# Nanobody substitutions against UPF0213 protein NP_0776A

Target, UPF0213 protein NP_0776A: MAADHYVYVLSCADETLYTGYTTNVERRVAEHDAGEGAKYTRGRTPVELVHTERFDSKSAAMQREHEIKSLSRAKKERLVADETG

Starting nanobody, numbered sequentially: DVQLVESGGGLVQPGGSLRLSCAYSGSISYLYRVDWYRQAPGKERELVAGIRSGYYGYADSTNYADSVKGRFTISRDSAKNTVYLQMNSLKPEDTAVYYCNARILDPHGLYKYWGQGTQVTVSS

Predicted starting complex, target first:
């Protein structure tokens, strides 16, 4: 019943990592993969979902999105390598 | 809980064919992706083929390791809750334990599950 807010990480075709926010992960990943997502991922398809985190509020999710975007590549890889969240 | 069971492995001569099955069961919210991996003795586990579920009218998409393109085909039969790996023109270097891996997306996260593996041996 509570609204769900997600931070997600995609592995792009060029092996870069993209972090985003959504309320529907399935739809958002399909949009990215079809080239209808963010400008960053257009031209870097196919994309692959590698990480998600769920939050009860948009503000918490957006804060976490910012934190993940600020991580070094090595720290992002450790985050993604820890399976499930 | 989610379970994956591989079957269809065995001993086959070079040039032969095998079809592996990965049967999945349990509480599955959204089966995002199924991959086949293989691991030969003394080597690291490597991705062989994957199939990702389409979303609202999008077709399933597949990908293959270069070493198996044109010889292996991954497919899914949702009615049977099974993913297949058709392996044709088998070579000794295809000898390995083959594992299926499922990525399942639910409201709490993205979860990964592994099967027990099935042995494929290609030898004359």

All structures and binding outcomes here are computational predictions, and none has been measured.

## R103H and G109T

The first mutant changes the binder's CDR3: R to H at position 103 and G to T at position 109. R103 forms a salt bridge with target E48 and a hydrogen bond to the target's L49 backbone, while G109 grazes target T52.

With these substitutions, the complex is predicted to form less readily. No reliable pose emerges, possibly because histidine lacks arginine's reach and charge. The starting nanobody remains the working design.

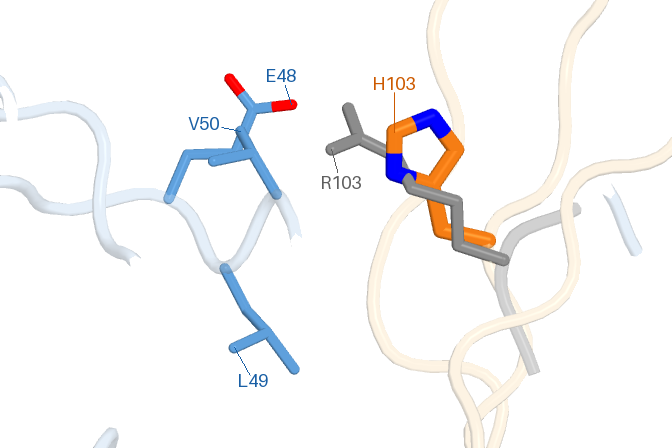
R103H beside target E48, L49 and V50, with the old side chain gray, the new one orange and target residues blue. The close-ups each come from a single predicted structure, whose polar contacts are dashed; only those that persist from model to model count as bonds in the text.

## L105Y and L110F

This mutant takes L to Y at position 105 and L to F at position 110. L105 lies against target V25, E26 and L49; L110 covers target L49 and V50.

The target is expected to find it a looser partner, so both leucines stay. Its placement is uncertain, but the rings may crowd a patch suited to smaller aliphatic groups.

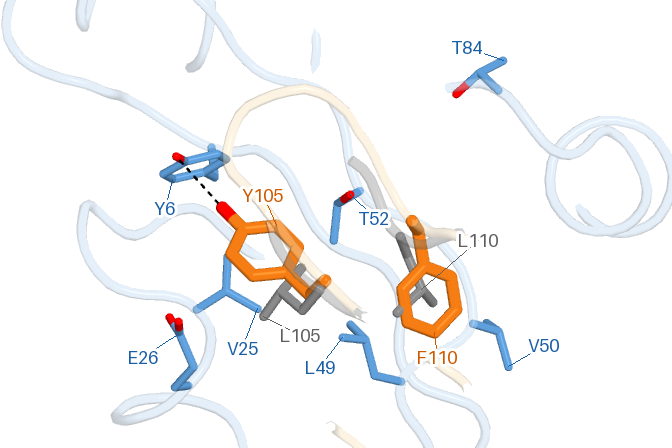
L105Y and L110F around target V25, E26, L49 and V50.

## S29H and G54R

The substitutions are S to H at position 29 in CDR1 and G to R at position 54 in CDR2. Neither old residue contacts the target consistently.

The modelled complex is more stable, and this becomes the working design. H29 hydrogen-bonds to target E26, R54 rests against target D33, and the pose shifts. Both longer side chains plausibly help by reaching acidic residues, though their contributions cannot be separated.

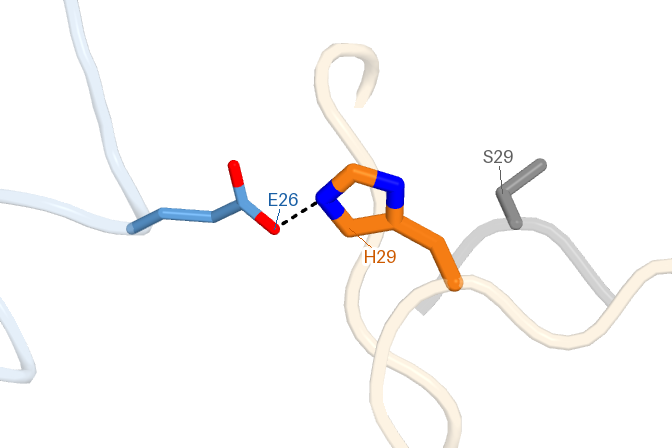
S29H beside target E26.

## Y56F and K112Y

Here the binder takes Y to F at position 56 in CDR2 and K to Y at position 112 in CDR3. Y56 touches target A30 and A34, and K112 touches target E83.

The predicted verdict is detrimental, and neither is kept. No dependable contacts are available, although removing a positive charge near target E83 may contribute.

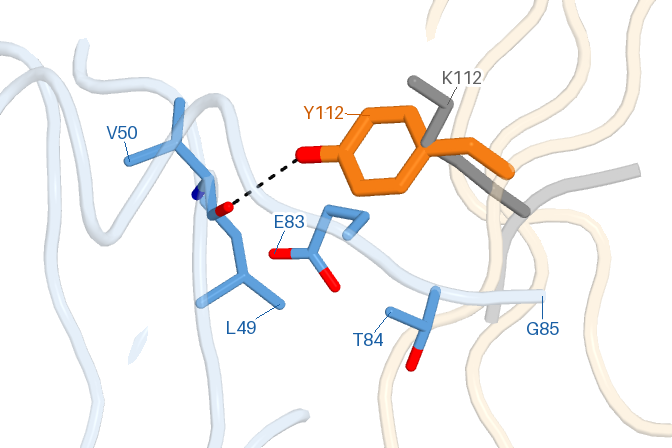
K112Y near target E83, T84 and G85.

## Y55N and Y58I

CDR2 changes from Y to N at position 55 and Y to I at position 58. Y55 lies along target E26, V29 and A30, while Y58 skims target D33 and A34.

The complex is expected to form less readily, so the working design stands. The pose is unresolved; asparagine may cover the target helix less well than tyrosine.

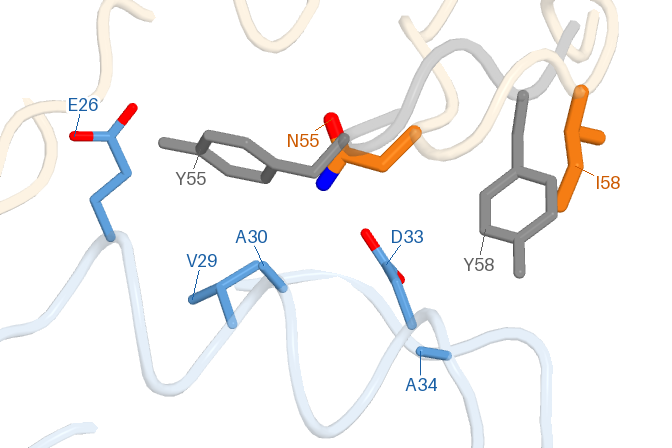
Y55N and Y58I along target E26, V29, A30, D33 and A34.

## Y32L and R103G

This mutant pairs Y to L at position 32 in CDR1 with R to G at position 103. Both old side chains hydrogen-bond to the target's L49 backbone, and Y32 also contacts target V29.

The target is predicted to find it a far looser partner, and it is dropped. It has no trustworthy pose. Neither new side chain can make those hydrogen bonds, which is a likely cause.

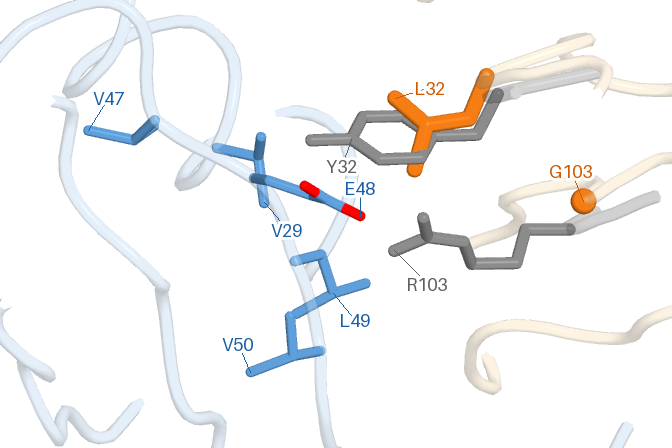
Y32L and R103G near target V29, E48 and L49.

## Y30R and L105V

The binder takes Y to R at position 30 in CDR1 and L to V at position 105. Y30 brushes target E26, while L105 sits on target V25, E26 and V29.

The computed complex is more stable, and both substitutions are carried forward. R30 still only brushes target E26, V105 contacts target E26 and L49, and binder R54 gains a salt bridge to target D33. Extra positive charge and a more compact hydrophobic group may let the binder settle against this acidic helix.

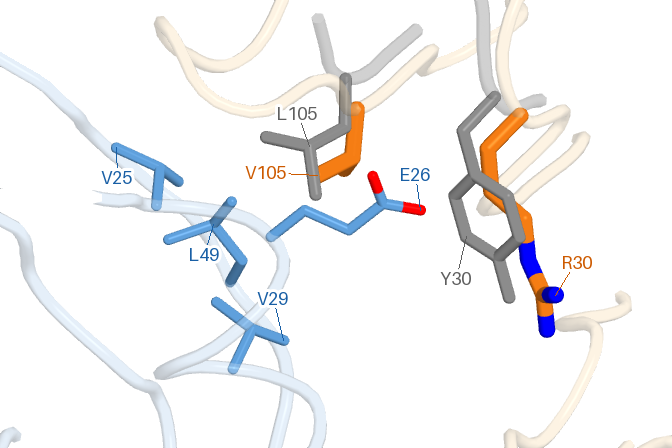
Y30R and L105V with target V25, E26, V29 and L49.

## Y32Q, S53I and D106T

This mutant combines Y to Q at position 32, S to I at position 53 and D to T at position 106. Y32 contacts target V29, E48 and L49, S53 has no regular partner, and D106 bonds backbone to backbone with target E26.

The predicted verdict is beneficial, making this the working design. Q32 preserves the hydrogen bond to the target's L49 backbone, T106 keeps the backbone pairing, and I53 remains unengaged. The pose shifts, bringing binder R30 onto target E26 and A30, while binder R52 and R54 lose their salt bridges to target D33. Removing a negative charge beside target E26 may help, but no substitution is isolated.

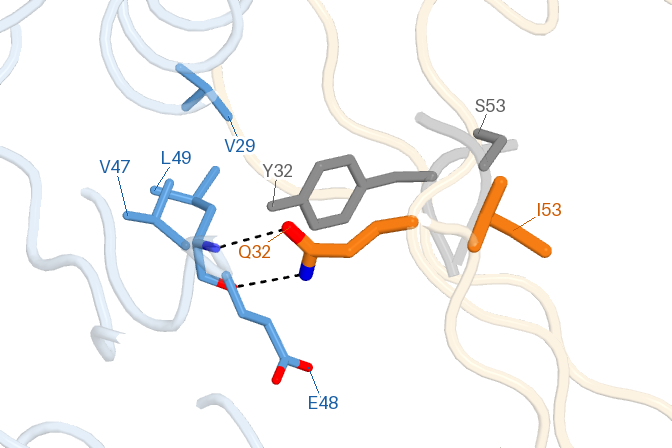
Y32Q and S53I with target V29, V47, E48 and L49.

## G109K and L110S

CDR3 changes from G to K at position 109 and L to S at position 110. G109 lightly touches target V25, L49 and T52, and L110 rests on target L49.

The complex is predicted to form far less readily, and the mutant is set aside. With no settled pose, the reasons are tentative: serine gives up hydrophobic cover, and lysine may not fit where glycine does.

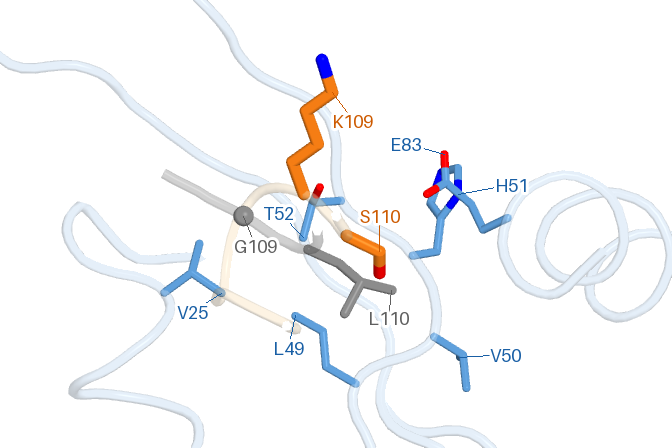
G109K and L110S laid onto the working design's pose near target V25, L49 and T52.

## Q32D, R54G and Y56T

The substitutions are Q to D at position 32, R to G at position 54 and Y to T at position 56. Q32 engages target E48 and L49, R54 touches target P46, and Y56 touches target D33 and A34.

The target is expected to find this a much looser partner, so none is kept. D32 loses the backbone hydrogen bond and sits close to target E48, G54 makes no lasting contact, and T56 retains only target A34. Charge repulsion probably adds to the cost of the lost contacts.

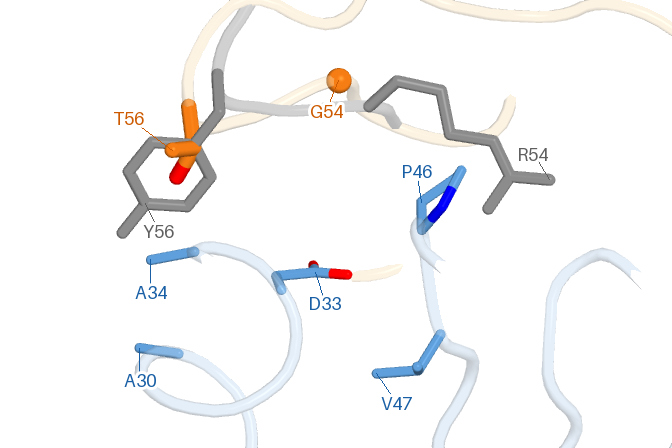
R54G and Y56T near target D33, A34 and P46.

## Y55H and P107I

This mutant takes Y to H at position 55 and P to I at position 107 in CDR3. Y55 now only grazes target D33; P107 contacts target N24 and E26 and pairs with the target's V25 backbone.

The modelled complex is less stable, leaving the working design unchanged. H55 still grazes target D33, and I107 keeps the backbone bond but loses target E26. Proline may be useful for holding the loop's shape.

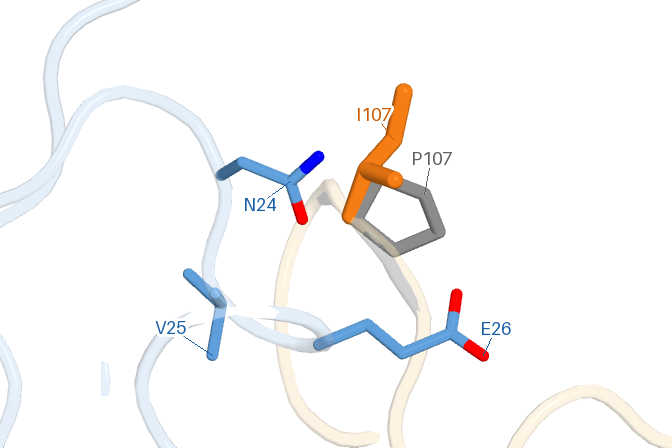
P107I beside target N24, V25 and E26.

## R30K, V105E and L110I

The binder takes R to K at position 30, V to E at position 105 and L to I at position 110. R30 forms a salt bridge with target D33, V105 nestles among target V25, E26, V29 and L49, and L110 touches target L49.

The predicted verdict is strongly detrimental, and the mutant is discarded. No reliable pose results. Glutamate in a mostly hydrophobic site beside target E26 is the leading suspect, though the two conservative substitutions may also matter.

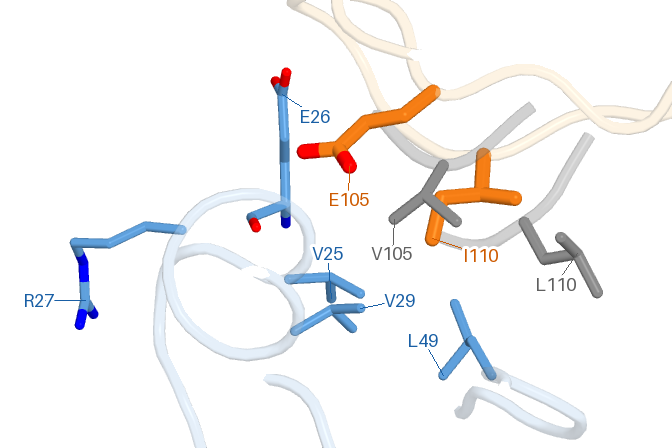
V105E and L110I laid onto the working design's pose near target V25, E26, V29 and L49.

## H29S, Q32Y and T106N

This mutant combines H to S at position 29, Q to Y at position 32 and T to N at position 106. H29 and the T106 backbone hydrogen-bond to target E26, while Q32 bonds to the target's L49 backbone.

The complex is expected to form far less readily, so the working design stays. Y32 and N106 preserve their positions' hydrogen bonds, but S29 loses contact, and binder R30 moves its salt bridge from target D33 to E26. Losing the histidine contact plausibly explains part of the decline.

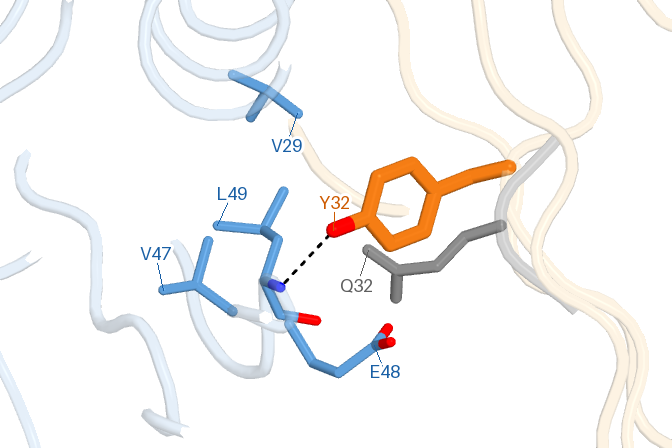
Q32Y with target V29, V47, E48 and L49.

## Y56S and Y58K

CDR2 changes from Y to S at position 56 and Y to K at position 58. Y56 lies on target D33 and A34; Y58 hydrogen-bonds to target T45 and touches target P46.

The target is predicted to find this a tighter partner, and it becomes the working design. Neither new residue contacts the target consistently, but binder R54 regains its salt bridge to target D33. The benefit may be indirect, with removal of the rings giving that arginine room.

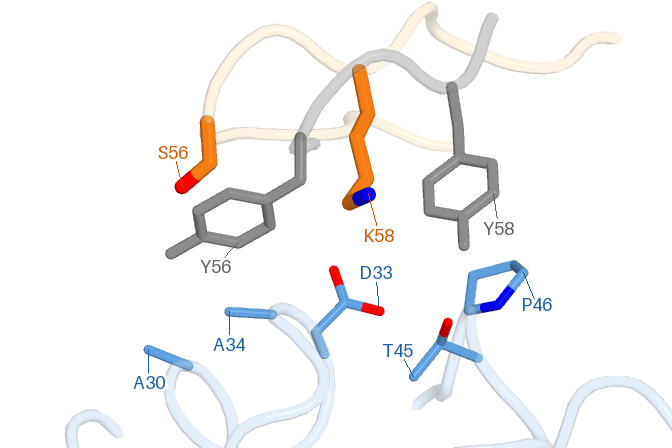
Y56S and Y58K near target D33, A34, T45 and P46.

## R54N and L110F

The substitutions are R to N at position 54 and L to F at position 110. R54 engages both the side chain and backbone of target D33, and L110 covers target L49 and V50.

The computed complex is far less stable, and neither is retained. N54 scarcely reaches target D33, while F110 adds contacts with target H51 and E83. The broader packing apparently cannot replace the salt bridge, and the ring may itself disturb the fit.

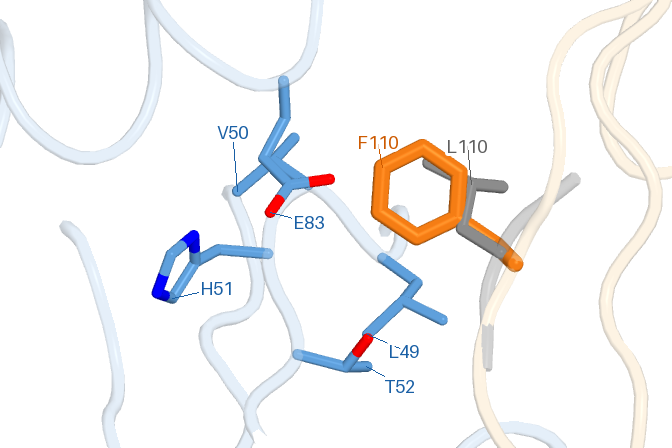
L110F beside target L49, V50, H51 and E83.

## V105H and P107Y

This mutant takes V to H at position 105 and P to Y at position 107. V105 contacts target V25, E26, V29 and L49, and P107 pairs with the target's V25 backbone.

The predicted verdict is strongly detrimental, so the working design stands. The binder cannot be placed with confidence. Larger side chains may push CDR3 away from its backbone partners.

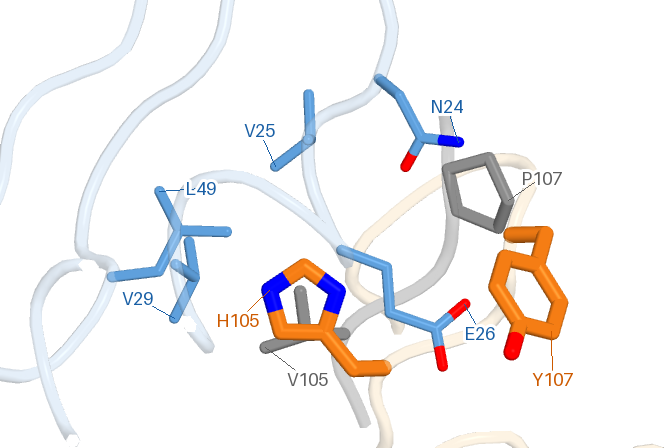
V105H and P107Y laid onto the working design's pose near target V25, E26, V29 and L49.

## Q32L and R103P

The binder takes Q to L at position 32 and R to P at position 103. Q32 hydrogen-bonds to the target's L49 backbone, whereas R103 now only skims target E48.

The complex is predicted to form far less readily, and the mutant is dropped. Its pose is undetermined. Leucine cannot supply the hydrogen bond, and proline may distort the base of CDR3.

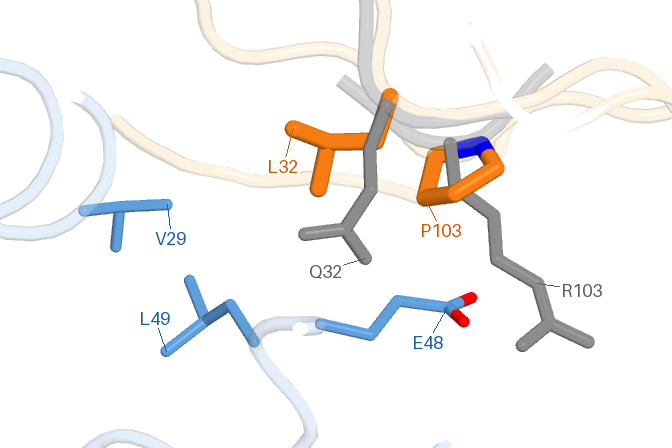
Q32L and R103P laid onto the working design's pose near target V29, E48 and L49.

## R30Y and R54G

This mutant pairs R to Y at position 30 with R to G at position 54. Both arginines form salt bridges with target D33.

The target is expected to find it a looser partner, so the arginines stay. Y30 lies along target E26, V29 and A30 and hydrogen-bonds to target D33, while G54 is disengaged. A neutral hydrogen bond probably cannot make up for two charge pairs.

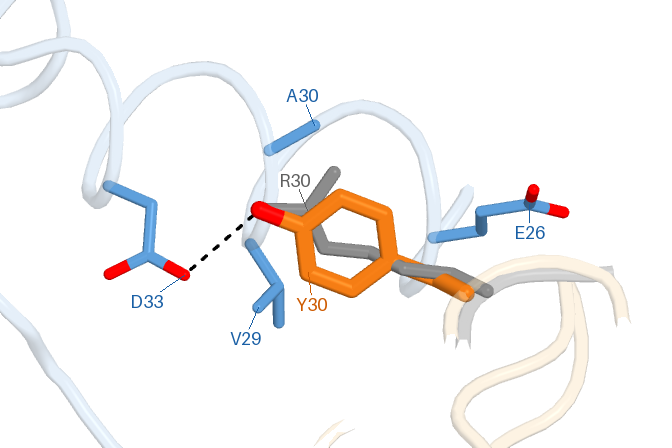
R30Y along target E26, V29, A30 and D33.

## L110R and K112I

CDR3 changes from L to R at position 110 and K to I at position 112. L110 sits on target L49 and V50, and K112 touches target G85.

The modelled complex is far less stable, and neither substitution is kept. No dependable pose emerges; placing a charge on the hydrophobic patch is a likely cost.

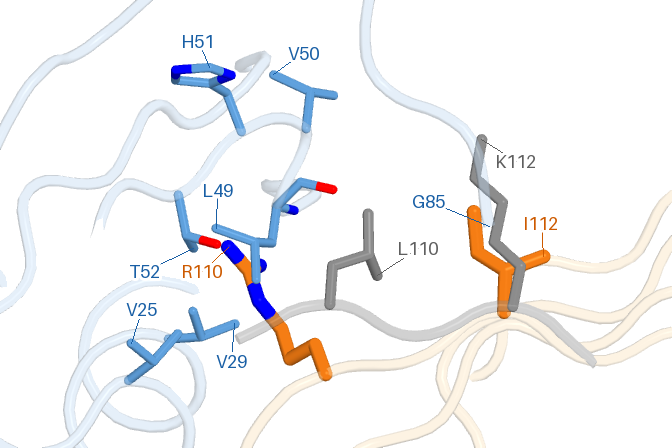
L110R and K112I laid onto the working design's pose near target L49, V50 and G85.

## The final design and what the target favors

The best design overall is the working design reached with Y56S and Y58K, which also carries S29H, Y30R, Y32Q, S53I, G54R, L105V and D106T. It is predicted to bind far better than the start, with a confidently modelled interface.

Final sequence: DVQLVESGGGLVQPGGSLRLSCAYSGSIHRLQRVDWYRQAPGKERELVAGIRIRYSGKADSTNYADSVKGRFTISRDSAKNTVYLQMNSLKPEDTAVYYCNARIVTPHGLYKYWGQGTQVTVSS

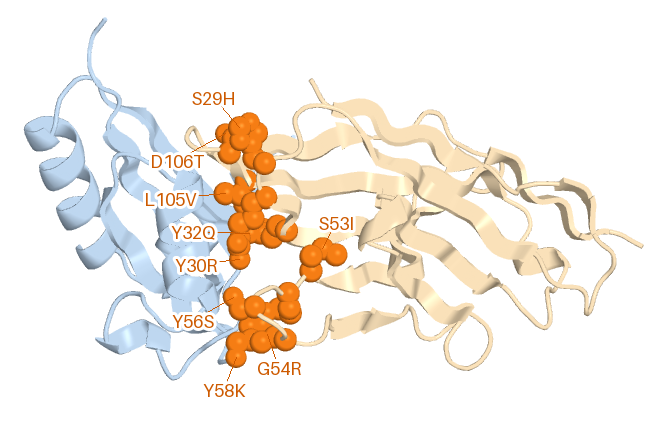
The final complex, with the target pale blue, the binder pale orange and side chains that differ from the start as orange spheres.

Every mutant combines substitutions, so preferences at single positions are inferences. The predictions favor positive charges and hydrogen-bond donors facing the target's acidic residues: binder R30, R52 and R54 around target D33, binder R33 at target E48, and binder H29 at target E26. Binder position 32 does best with a neutral donor, such as glutamine, for the target's L49 backbone.

In CDR3, they favor a compact valine at 105 and leucine at 110 over the hydrophobic patch of target V25, V29, L49 and V50. Binder T106 and P107 pair with the target backbone at E26 and V25, and binder H108 hydrogen-bonds to target Y6. Binder R103 and K112 appear worth keeping despite their sparse final contacts, whereas positions 56 and 58 need no aromatic ring.

The predictions argue against acidic residues at binder positions 32 and 105, leucine at 32, rings at 105, 107 or 110, a polar or charged residue at 110, and shortening the arginine at 54.